The target is a haloacid dehalogenase from Anaerostipes.

Target sequence: MKKLLIFDMDGLMFESGKMAFRGYLESARKYDYQMTHDVYYYLTGRTCEEIYDEMKNLYGSENDTRTWREEMLRSKQEILEKEQKIGKKPGLLELLQYCRENEIQTAMASSNDLMMIRQYLQMEQMEGMIPFIVSGEEVRRGKPDPEIFQKACRKAGAEPEEVLVLEDSMVGILAANRAGYQSVWIEDDITELPEYDGKIKLKKSLDRKNMKWGRPDFVCKSLKEVVNLLKEL

Starting nanobody, numbered sequentially along the chain: EVQLVESGGGLVQAGGSLGLSCSASGLIFSDSIMGWYRQAPGKQREFVARIFPDGWKNYADTVKGRFTISRDNAKNTVYLQMNSLKPEDTAVYYCSSIDRDNNDYWGQGTLVTVSS

In silico complex, binder last:
């Protein structure tokens, strides 16, 4: 039935969402910004340019949120260099094994550049485990544009009805919807990490439940549950 | 404590063959993904070959058809048979593993030198 799984990378294959949130926390403490889980979920998966704009909207144009975002990125890079490890999401290797055993092809579609994608795969000893990779460099428009998923489908030679997209982000599910591919939303739960109540507050109440999400065809708690879903499809 | 100990490195002429082995201890070998990486002087460590608990294997393009990875679960040992060696295969070869809990382990490496 399904013959191709397309994986997002950040927050779906790897604990890189937690790493990003840690970067936000460290930099928020430095510049005294309120940083909540909902801010992270609102921002993740967007283009770099859109994140700069949205942070300005969230905290007010009178605050230098660009400096905060750049310190966040520096902090994240420092964490990566110090730890030399990201962490695989639970069930990732098991799902890849299931796909191999059942002749289901796998592809990655990531907004990151190819160098970063390869670095993450190297750190997690996953080189060559996913035969098809589409990086942000290979598309004219990033998520929520469907191009990245459509390109992955073409590389694998699959039909649209045979595709299942695995995503954690709002814009990623929107991209899958626009591609016409069935999708599984898997929450990247970073809520074990603490929030920071800085003096520079959000301008608006932000509630993940009220955000405009795409419409996933399935919801799973982990990649382990995707194995069970595939057995039913 | 997990230990990965490589052996079998040495000097070999181009076109020749060499077999490497890696003994593993302190892990559940039959559940572990085992692999080989290599690092030439002045270059980044690169993937060579990997073998999964279910027997599936994958290889870097540069070695496919020349190198063969295998495992012996009874001996907790992974092997790399290297045939048709070229000078560009000269590197320190590292054994690697990913255990069932997704922890990474590395050996200390064994030097392979291929003379022209």
């Amino acid at each position: 039935m399904k013959k191709l799984l397309i994986f997002d990378m950040d927050g779906l294959m790897f604990e890189s969402g937690k790493m990003a949130f840690r970067g936000y926390l460290e930099s928020a403490r430095k510049y005294d910004y309120q940083m909540t889980h909902d801010v992270y979920y609102y921002l993740t998966g967007r283009t770099c340019e859109e994140i700069y704009d949205e942070m300005k909207n969230l905290y007010g144009s009178e605050n230098d949120t660009r400096t905060w975002r750049e310190e966040m990125l520096r902090s994240k890079q420092e964490i990566l260099e110090k730890e030399q490890k990201i962490g695989k999401k639970p069930g990732l290797l098991e799902l890849l094994q299931y796909c191999r055993e059942n002749e289901i092809q796998t592809a990655m579609a990531s907004s990151n550049d190819l160098m970063m994608i390869r670095q993450y795969l190297q750190m997690e000893q996953m080189e060559g485990m996913i035969p098809f990779i589409v990086s942000g460099e290979e598309v004219r428009r990033g998520k929520p544009d469907p191009e990245i998923f459509q390109k992955a489908c073409r590389k694998a030679g699959a039909e649209p009805e045979e595709v299942l997209v695995l995503e954690d982000s709002m814009v990623g599910i929107l991209a899958a919807n626009r591609a016409g591919y069935q999708s599984v939303w898997i929450e990247d739960d970073i809520t074990e990490l603490p929030e920071y109540d800085g003096k520079i507050k959000l301008k608006k109440s932000l509630d993940r439940k009220n955000m405009k999400w795409g419409r996933p065809d399935f919801v799973c708690k982990s990649l382990k549950e995707v194995v069970n879903l595939l057995k039913e499809l | 404590e997990v230990q990965l100990v490589e052996s079998g490195g040495g000097l070999v002429q181009a076109g020749g063959s060499l077999g490497l082995s890696c003994s593993a201890s302190g892990l559940i070998f039959s559940d572990s993904i085992m692999g080989w990486y290599r690092q030439a002087p002045g270059k980044q460590r690169e993937f060579v070959a990997r073998i999964f608990p279910d027997g599936w294997k994958n290889y870097a393009d540069t070695v496919k058809g020349r190198f063969t990875i295998s495992r012996d679960n009874a001996k907790n040992t992974v092997y790399l048979q290297m045939n048709s060696l070229k000078p560009e295969d000269t590197a320190v070869y590292y054994c690697s593993s990913i255990d069932r809990d997704n922890n990474d382990y590395w050996g200390q490496g064994t030097l392979v030198t291929v003379s022209s």

All structures and binding effects described here were computed, and none was measured.

The first step was Trp56→Arg in the binder's CDR2, where the indole ring had rested against the target's Arg100. Computed binding went down sharply, and the variant could not be placed reliably on the target. The substitution probably both removed a flat surface suited to an arginine neighbour and brought positive charges together.

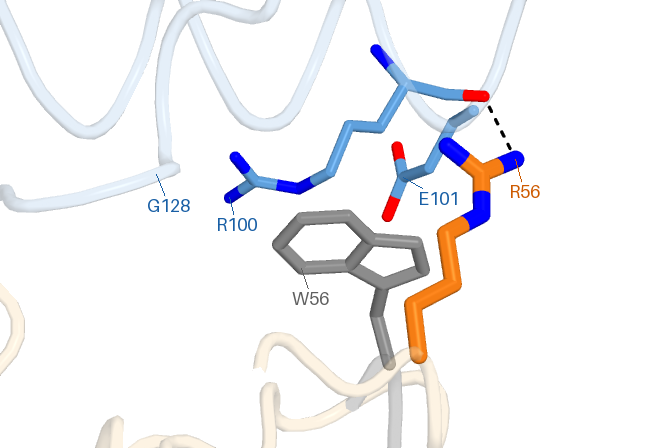
Trp56→Arg is shown with target Arg100, Glu101 and Gly128, with the old side chain in gray, the new one in orange and the target's residues in blue. Dashes in these pictures mark polar contacts in a single prediction; the text goes by what most predictions agree on, which may be fewer bonds.

The next step combined Phe52→Val and Asn58→Tyr in CDR2. Phe52 had lain against the target's Arg100 and Met129, while Asn58 had only grazed its Glu127, Gly128 and Met129. Predicted binding was weaker, and the binding geometry became uncertain. Valine may have been too short to replace the ring, or tyrosine too bulky beside the target's loop; the two effects could not be separated.

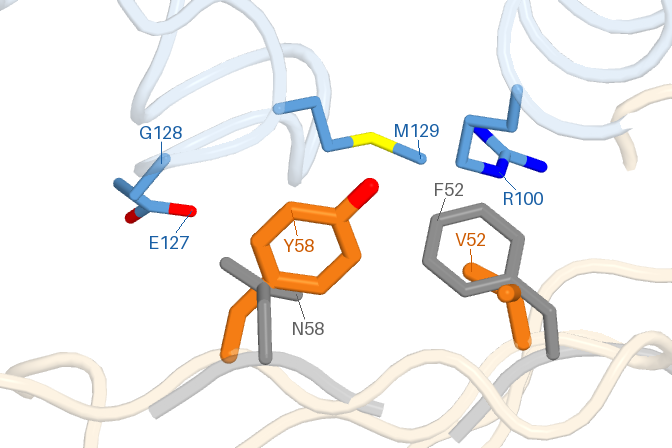
Phe52→Val and Asn58→Tyr are shown with target Arg100, Glu127, Gly128 and Met129.

Arg50→Lys altered a well-connected CDR2 residue. The arginine had formed a salt bridge with the target's Glu127, hydrogen-bonded to the backbone of Gln125 and Glu127, and touched Met126 and Met129. The predicted effect was strongly negative, with no dependable model of the complex. Positive charge alone was evidently insufficient, perhaps because lysine lacks the flat shape and spread of hydrogen-bond donors that arginine offers.

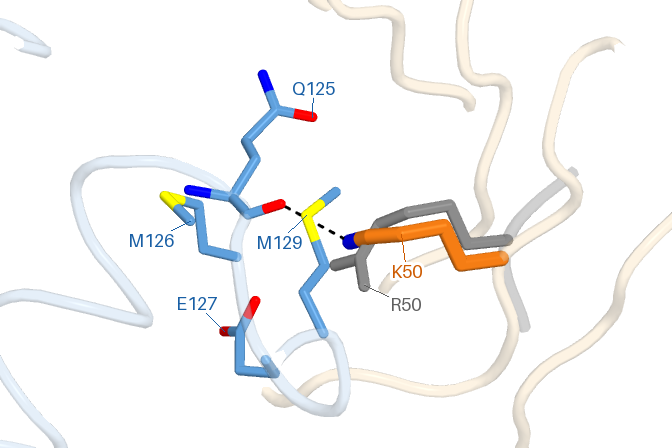
Arg50→Lys is shown with target Gln125, Met126, Glu127 and Met129.

Arg50→Asn and Phe52→Glu then came together, replacing both the arginine that held the target's Gln125–Met129 loop and the ring that met its Arg100 and Met129. The variant underperformed badly in silico and found no clear position on the target. Although glutamate might in principle have paired with target Arg100, the two polar replacements probably left Met129 poorly covered.

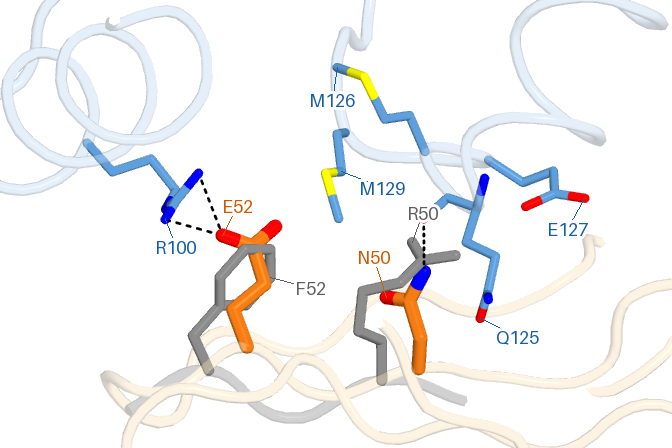
Arg50→Asn and Phe52→Glu are shown with target Arg100, Gln125, Met126, Glu127 and Met129.

In CDR3, Asn102→Trp enlarged a residue that had leaned on the target's Lys88 and hydrogen-bonded through its own backbone to Lys85. The substitution was predicted to diminish binding greatly. No trustworthy arrangement emerged, so crowding by the large indole was only a plausible explanation.

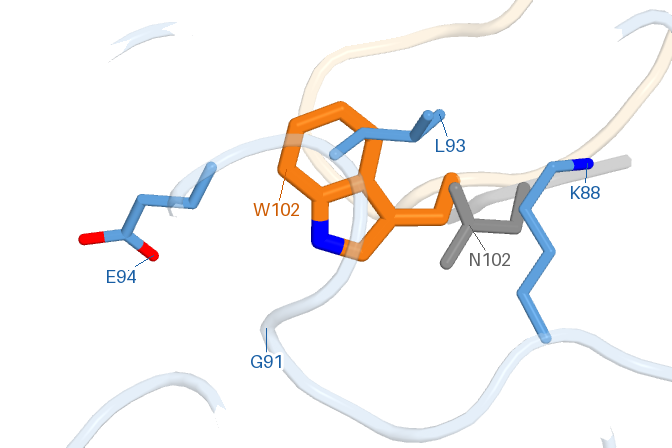
Asn102→Trp is shown with target Lys88, Gly91, Leu93 and Glu94.

The following step, Arg50→Phe, exchanged the arginine's salt bridge to target Glu127 and its hydrogen bonds to the loop backbone for an uncharged ring. Computed binding went up by a wide margin, and this became the best design so far. Phe50 settled against the target's Gly128 and Met129. Binder Trp56 now reached Met129 too, Ile98 met target Leu93, and Phe52 shifted from target Arg100 to Gln97, while binder Tyr37 lost its hold on Glu127. Glycine leaves the backbone open to a flat ring, and methionine pairs well with aromatics. Covering this patch probably repaid more than the polar bonds had, since those must compete with water.

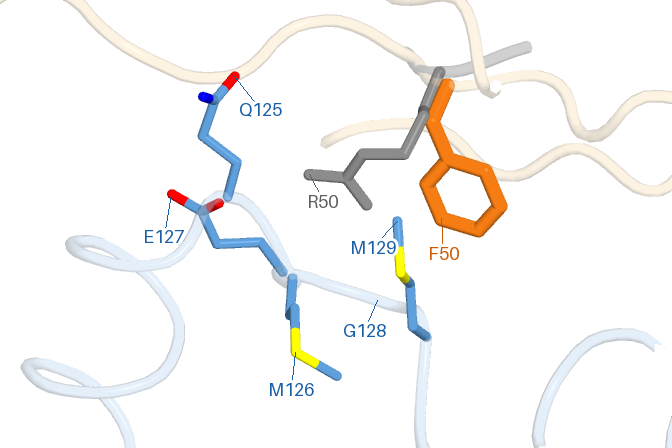
Arg50→Phe is shown with target Gln125, Met126, Glu127, Gly128 and Met129.

Onto that design came Ile28→Thr in CDR1 and Asp104→Thr in CDR3. Ile28 had made no lasting contact with the target, whereas Asp104 had formed a salt bridge with its Lys85 and a hydrogen bond with its Gln125. Predicted binding was stronger, and both substitutions were carried forward. Thr28 also stayed clear of the target. Thr104 gave up the salt bridge but kept the hydrogen bond and nestled against Gln125, which binder Ile98 now scarcely reached. These contacts did not clearly explain the gain, and neither substitution could be credited alone.

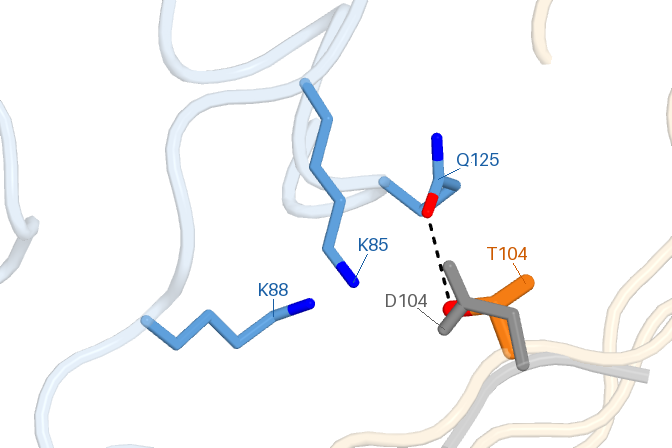
Asp104→Thr is shown with target Lys85, Lys88 and Gln125.

Phe50→Met was paired with Pro53→Ser, both in CDR2. The phenylalanine had covered the target's Gly128 and Met129, and the proline had just brushed its Gln97. Against the best design so far, computed binding fell steeply, and the modelled placement was unreliable. A flexible methionine may have been a poor stand-in for the ring, or losing proline may have loosened the binder's loop.

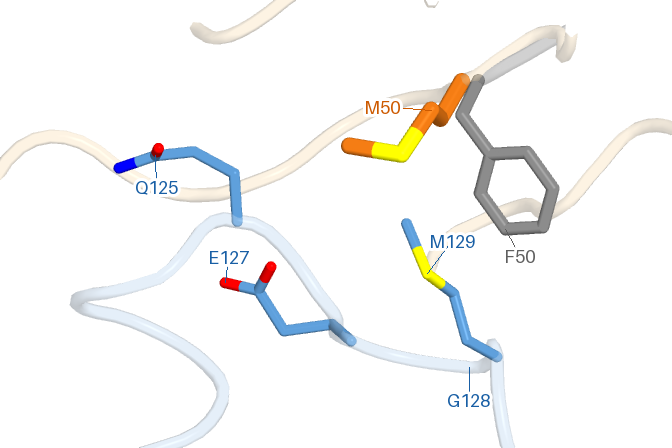
Phe50→Met is shown with target Gln125, Glu127, Gly128 and Met129.

Another step joined Ser32→Asn in CDR1 to Ile98→Leu in CDR3. Ser32 had no regular partner on the target, and Ile98 by now lay only loosely near its Lys88, Leu93 and Gln125. The pair was predicted to boost binding and was kept in the best design so far. Asn32 made no persistent contact, but Leu98 fitted against target Leu93. Binder Ile33 moved from Leu93 to Gln97, which also gained a hydrogen bond from the backbone of binder Asp31. Phe52 regained target Arg100, binder Asp54 no longer sat close to the like-charged target Glu101, and Thr104 lost its hydrogen bond to Gln125. Leucine's different branching may have seated the binder better along the target's helix, though an indirect effect of Asn32 was also possible.

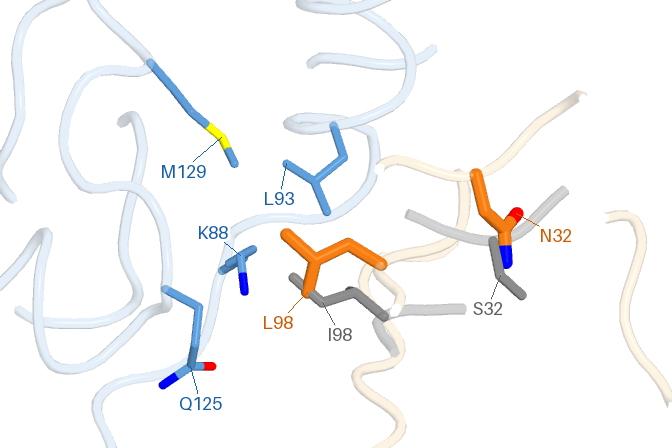
Ile98→Leu and Ser32→Asn are shown with target Lys88, Leu93, Gln125 and Met129.

Phe50→Gln put a polar amide in place of the ring on the target's Gly128 and Met129. The predicted effect was negative and large. Gln50 hydrogen-bonded to the backbone of target Gln125, and binder Asn58 to that of Glu127. However, binder Asp31, Ile33 and Phe52 all let go of target Gln97, while Asp54 moved against it and back toward Glu101. The new hydrogen bonds apparently could not make up for the lost ring and the disturbed fit along the helix.

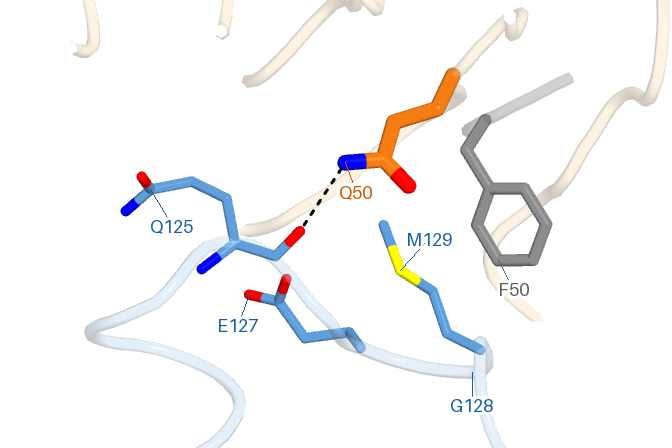
Phe50→Gln is shown with target Gln125, Glu127, Gly128 and Met129.

Asp31→Thr and Phe50→Glu were tried next. Asp31, in CDR1, had bonded through its backbone to target Gln97, and Phe50 had lain over Gly128 and Met129. Predicted binding was much weaker, with no well-defined complex. A carboxylate would likely suit neither that nonpolar patch nor the nearby target Glu127, although Thr31 may have contributed to the loss.

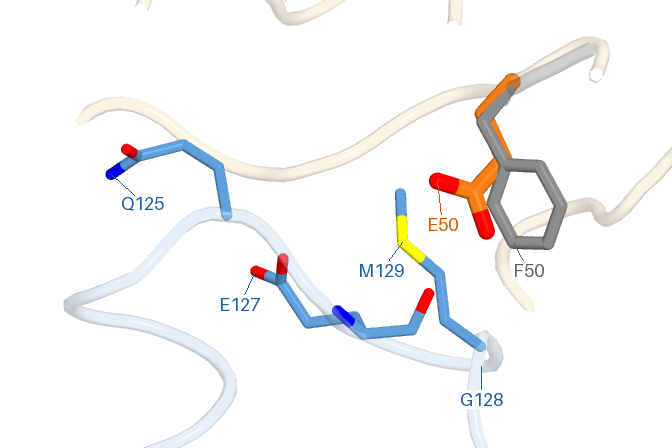
Phe50→Glu is shown laid onto the earlier design's pose, with target Gln125, Glu127, Gly128 and Met129.

Phe52→Thr shortened the CDR2 side chain that spanned the target's Gln97, Arg100 and Met129. It heavily underperformed the best design so far in silico, and its position on the target was unresolved. Threonine probably could not bridge helix and loop as the ring had, a reading consistent with the earlier variants carrying valine or glutamate here.

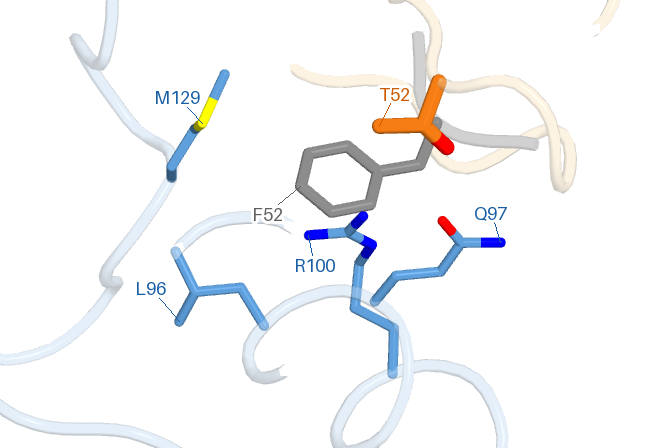
Phe52→Thr is shown with target Leu96, Gln97, Arg100 and Met129.

Arg100→Lys concerned the binder's own Arg100, in CDR3, which had formed a salt bridge with target Glu101. Computed binding was essentially unchanged, and the arginine was retained. The lysine lay against the target's Glu94 and Gln97 instead, suggesting that this particular salt bridge could be traded for other contacts on the helix.

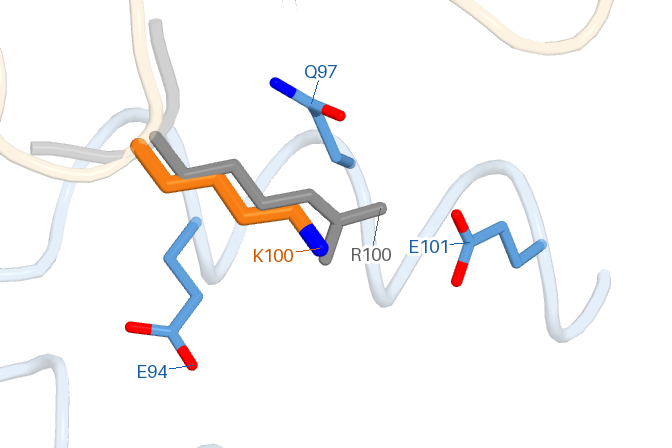
The binder's Arg100→Lys is shown with target Glu94, Gln97 and Glu101.

Phe50→Leu in CDR2 was combined with Asp101→Trp in CDR3. Phe50 had covered target Gly128 and Met129, and binder Asp101 had formed a salt bridge with target Lys224. The predicted effect was negative, so neither was kept. Leu50 still touched Gly128 and Met129, but Trp101 found no stable partner, and binder Trp56 lost contact with target Pro131. The cost may have come from the missing salt bridge, the smaller side chain at position 50, or both.

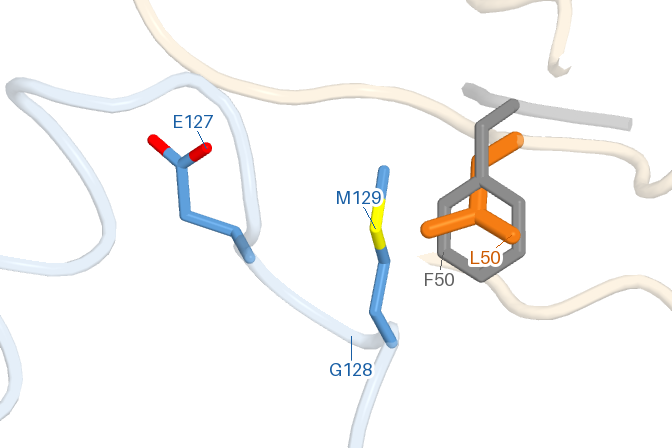
Phe50→Leu is shown with target Glu127, Gly128 and Met129.

The best design overall carried Ile28→Thr, Ser32→Asn, Arg50→Phe, Ile98→Leu and Asp104→Thr. Its predicted binding was far stronger than that of the starting nanobody, and its interface was modelled with confidence.

Final sequence: EVQLVESGGGLVQAGGSLGLSCSASGLTFSDNIMGWYRQAPGKQREFVAFIFPDGWKNYADTVKGRFTISRDNAKNTVYLQMNSLKPEDTAVYYCSSLDRDNNTYWGQGTLVTVSS

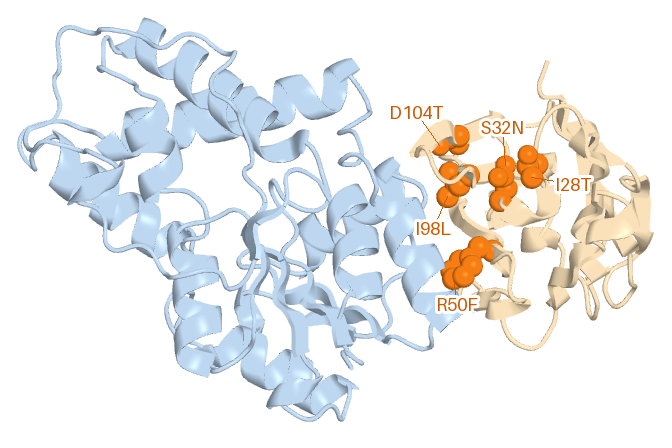
The whole final complex is shown with the target in pale blue, the binder in pale orange and the side chains that differ from the start as orange spheres.

For this target, the predictions favor an aromatic CDR2 covering the Gly128–Met129 loop and the adjoining helix. Binder Phe50 lay over Gly128 and Met129, Phe52 linked Met129 to Gln97 and Arg100, and Trp56 met Arg100, Met129 and Pro131. Beside this core, the favored design placed Leu98 against target Leu93, with Ile33 and the backbone of Asp31 at Gln97. Its framework residues Tyr37 and Trp106 flanked target Gln125, and Phe47 rested on Glu127.

Around the edge, the models paired binder Asp54 with target Arg100, binder Asp101 with Lys224, and binder Arg100 with Glu101, although lysine served about equally well at binder position 100. The predictions argue against charged or polar side chains at binder position 50, small ones at 52, arginine at 56 and tryptophan at 102, where a compact asparagine touched target Lys88 and bonded to the backbone of Lys89 and Leu93. Above all, they favor flat nonpolar contact around target Met129, even at the price of a salt bridge and hydrogen bonds.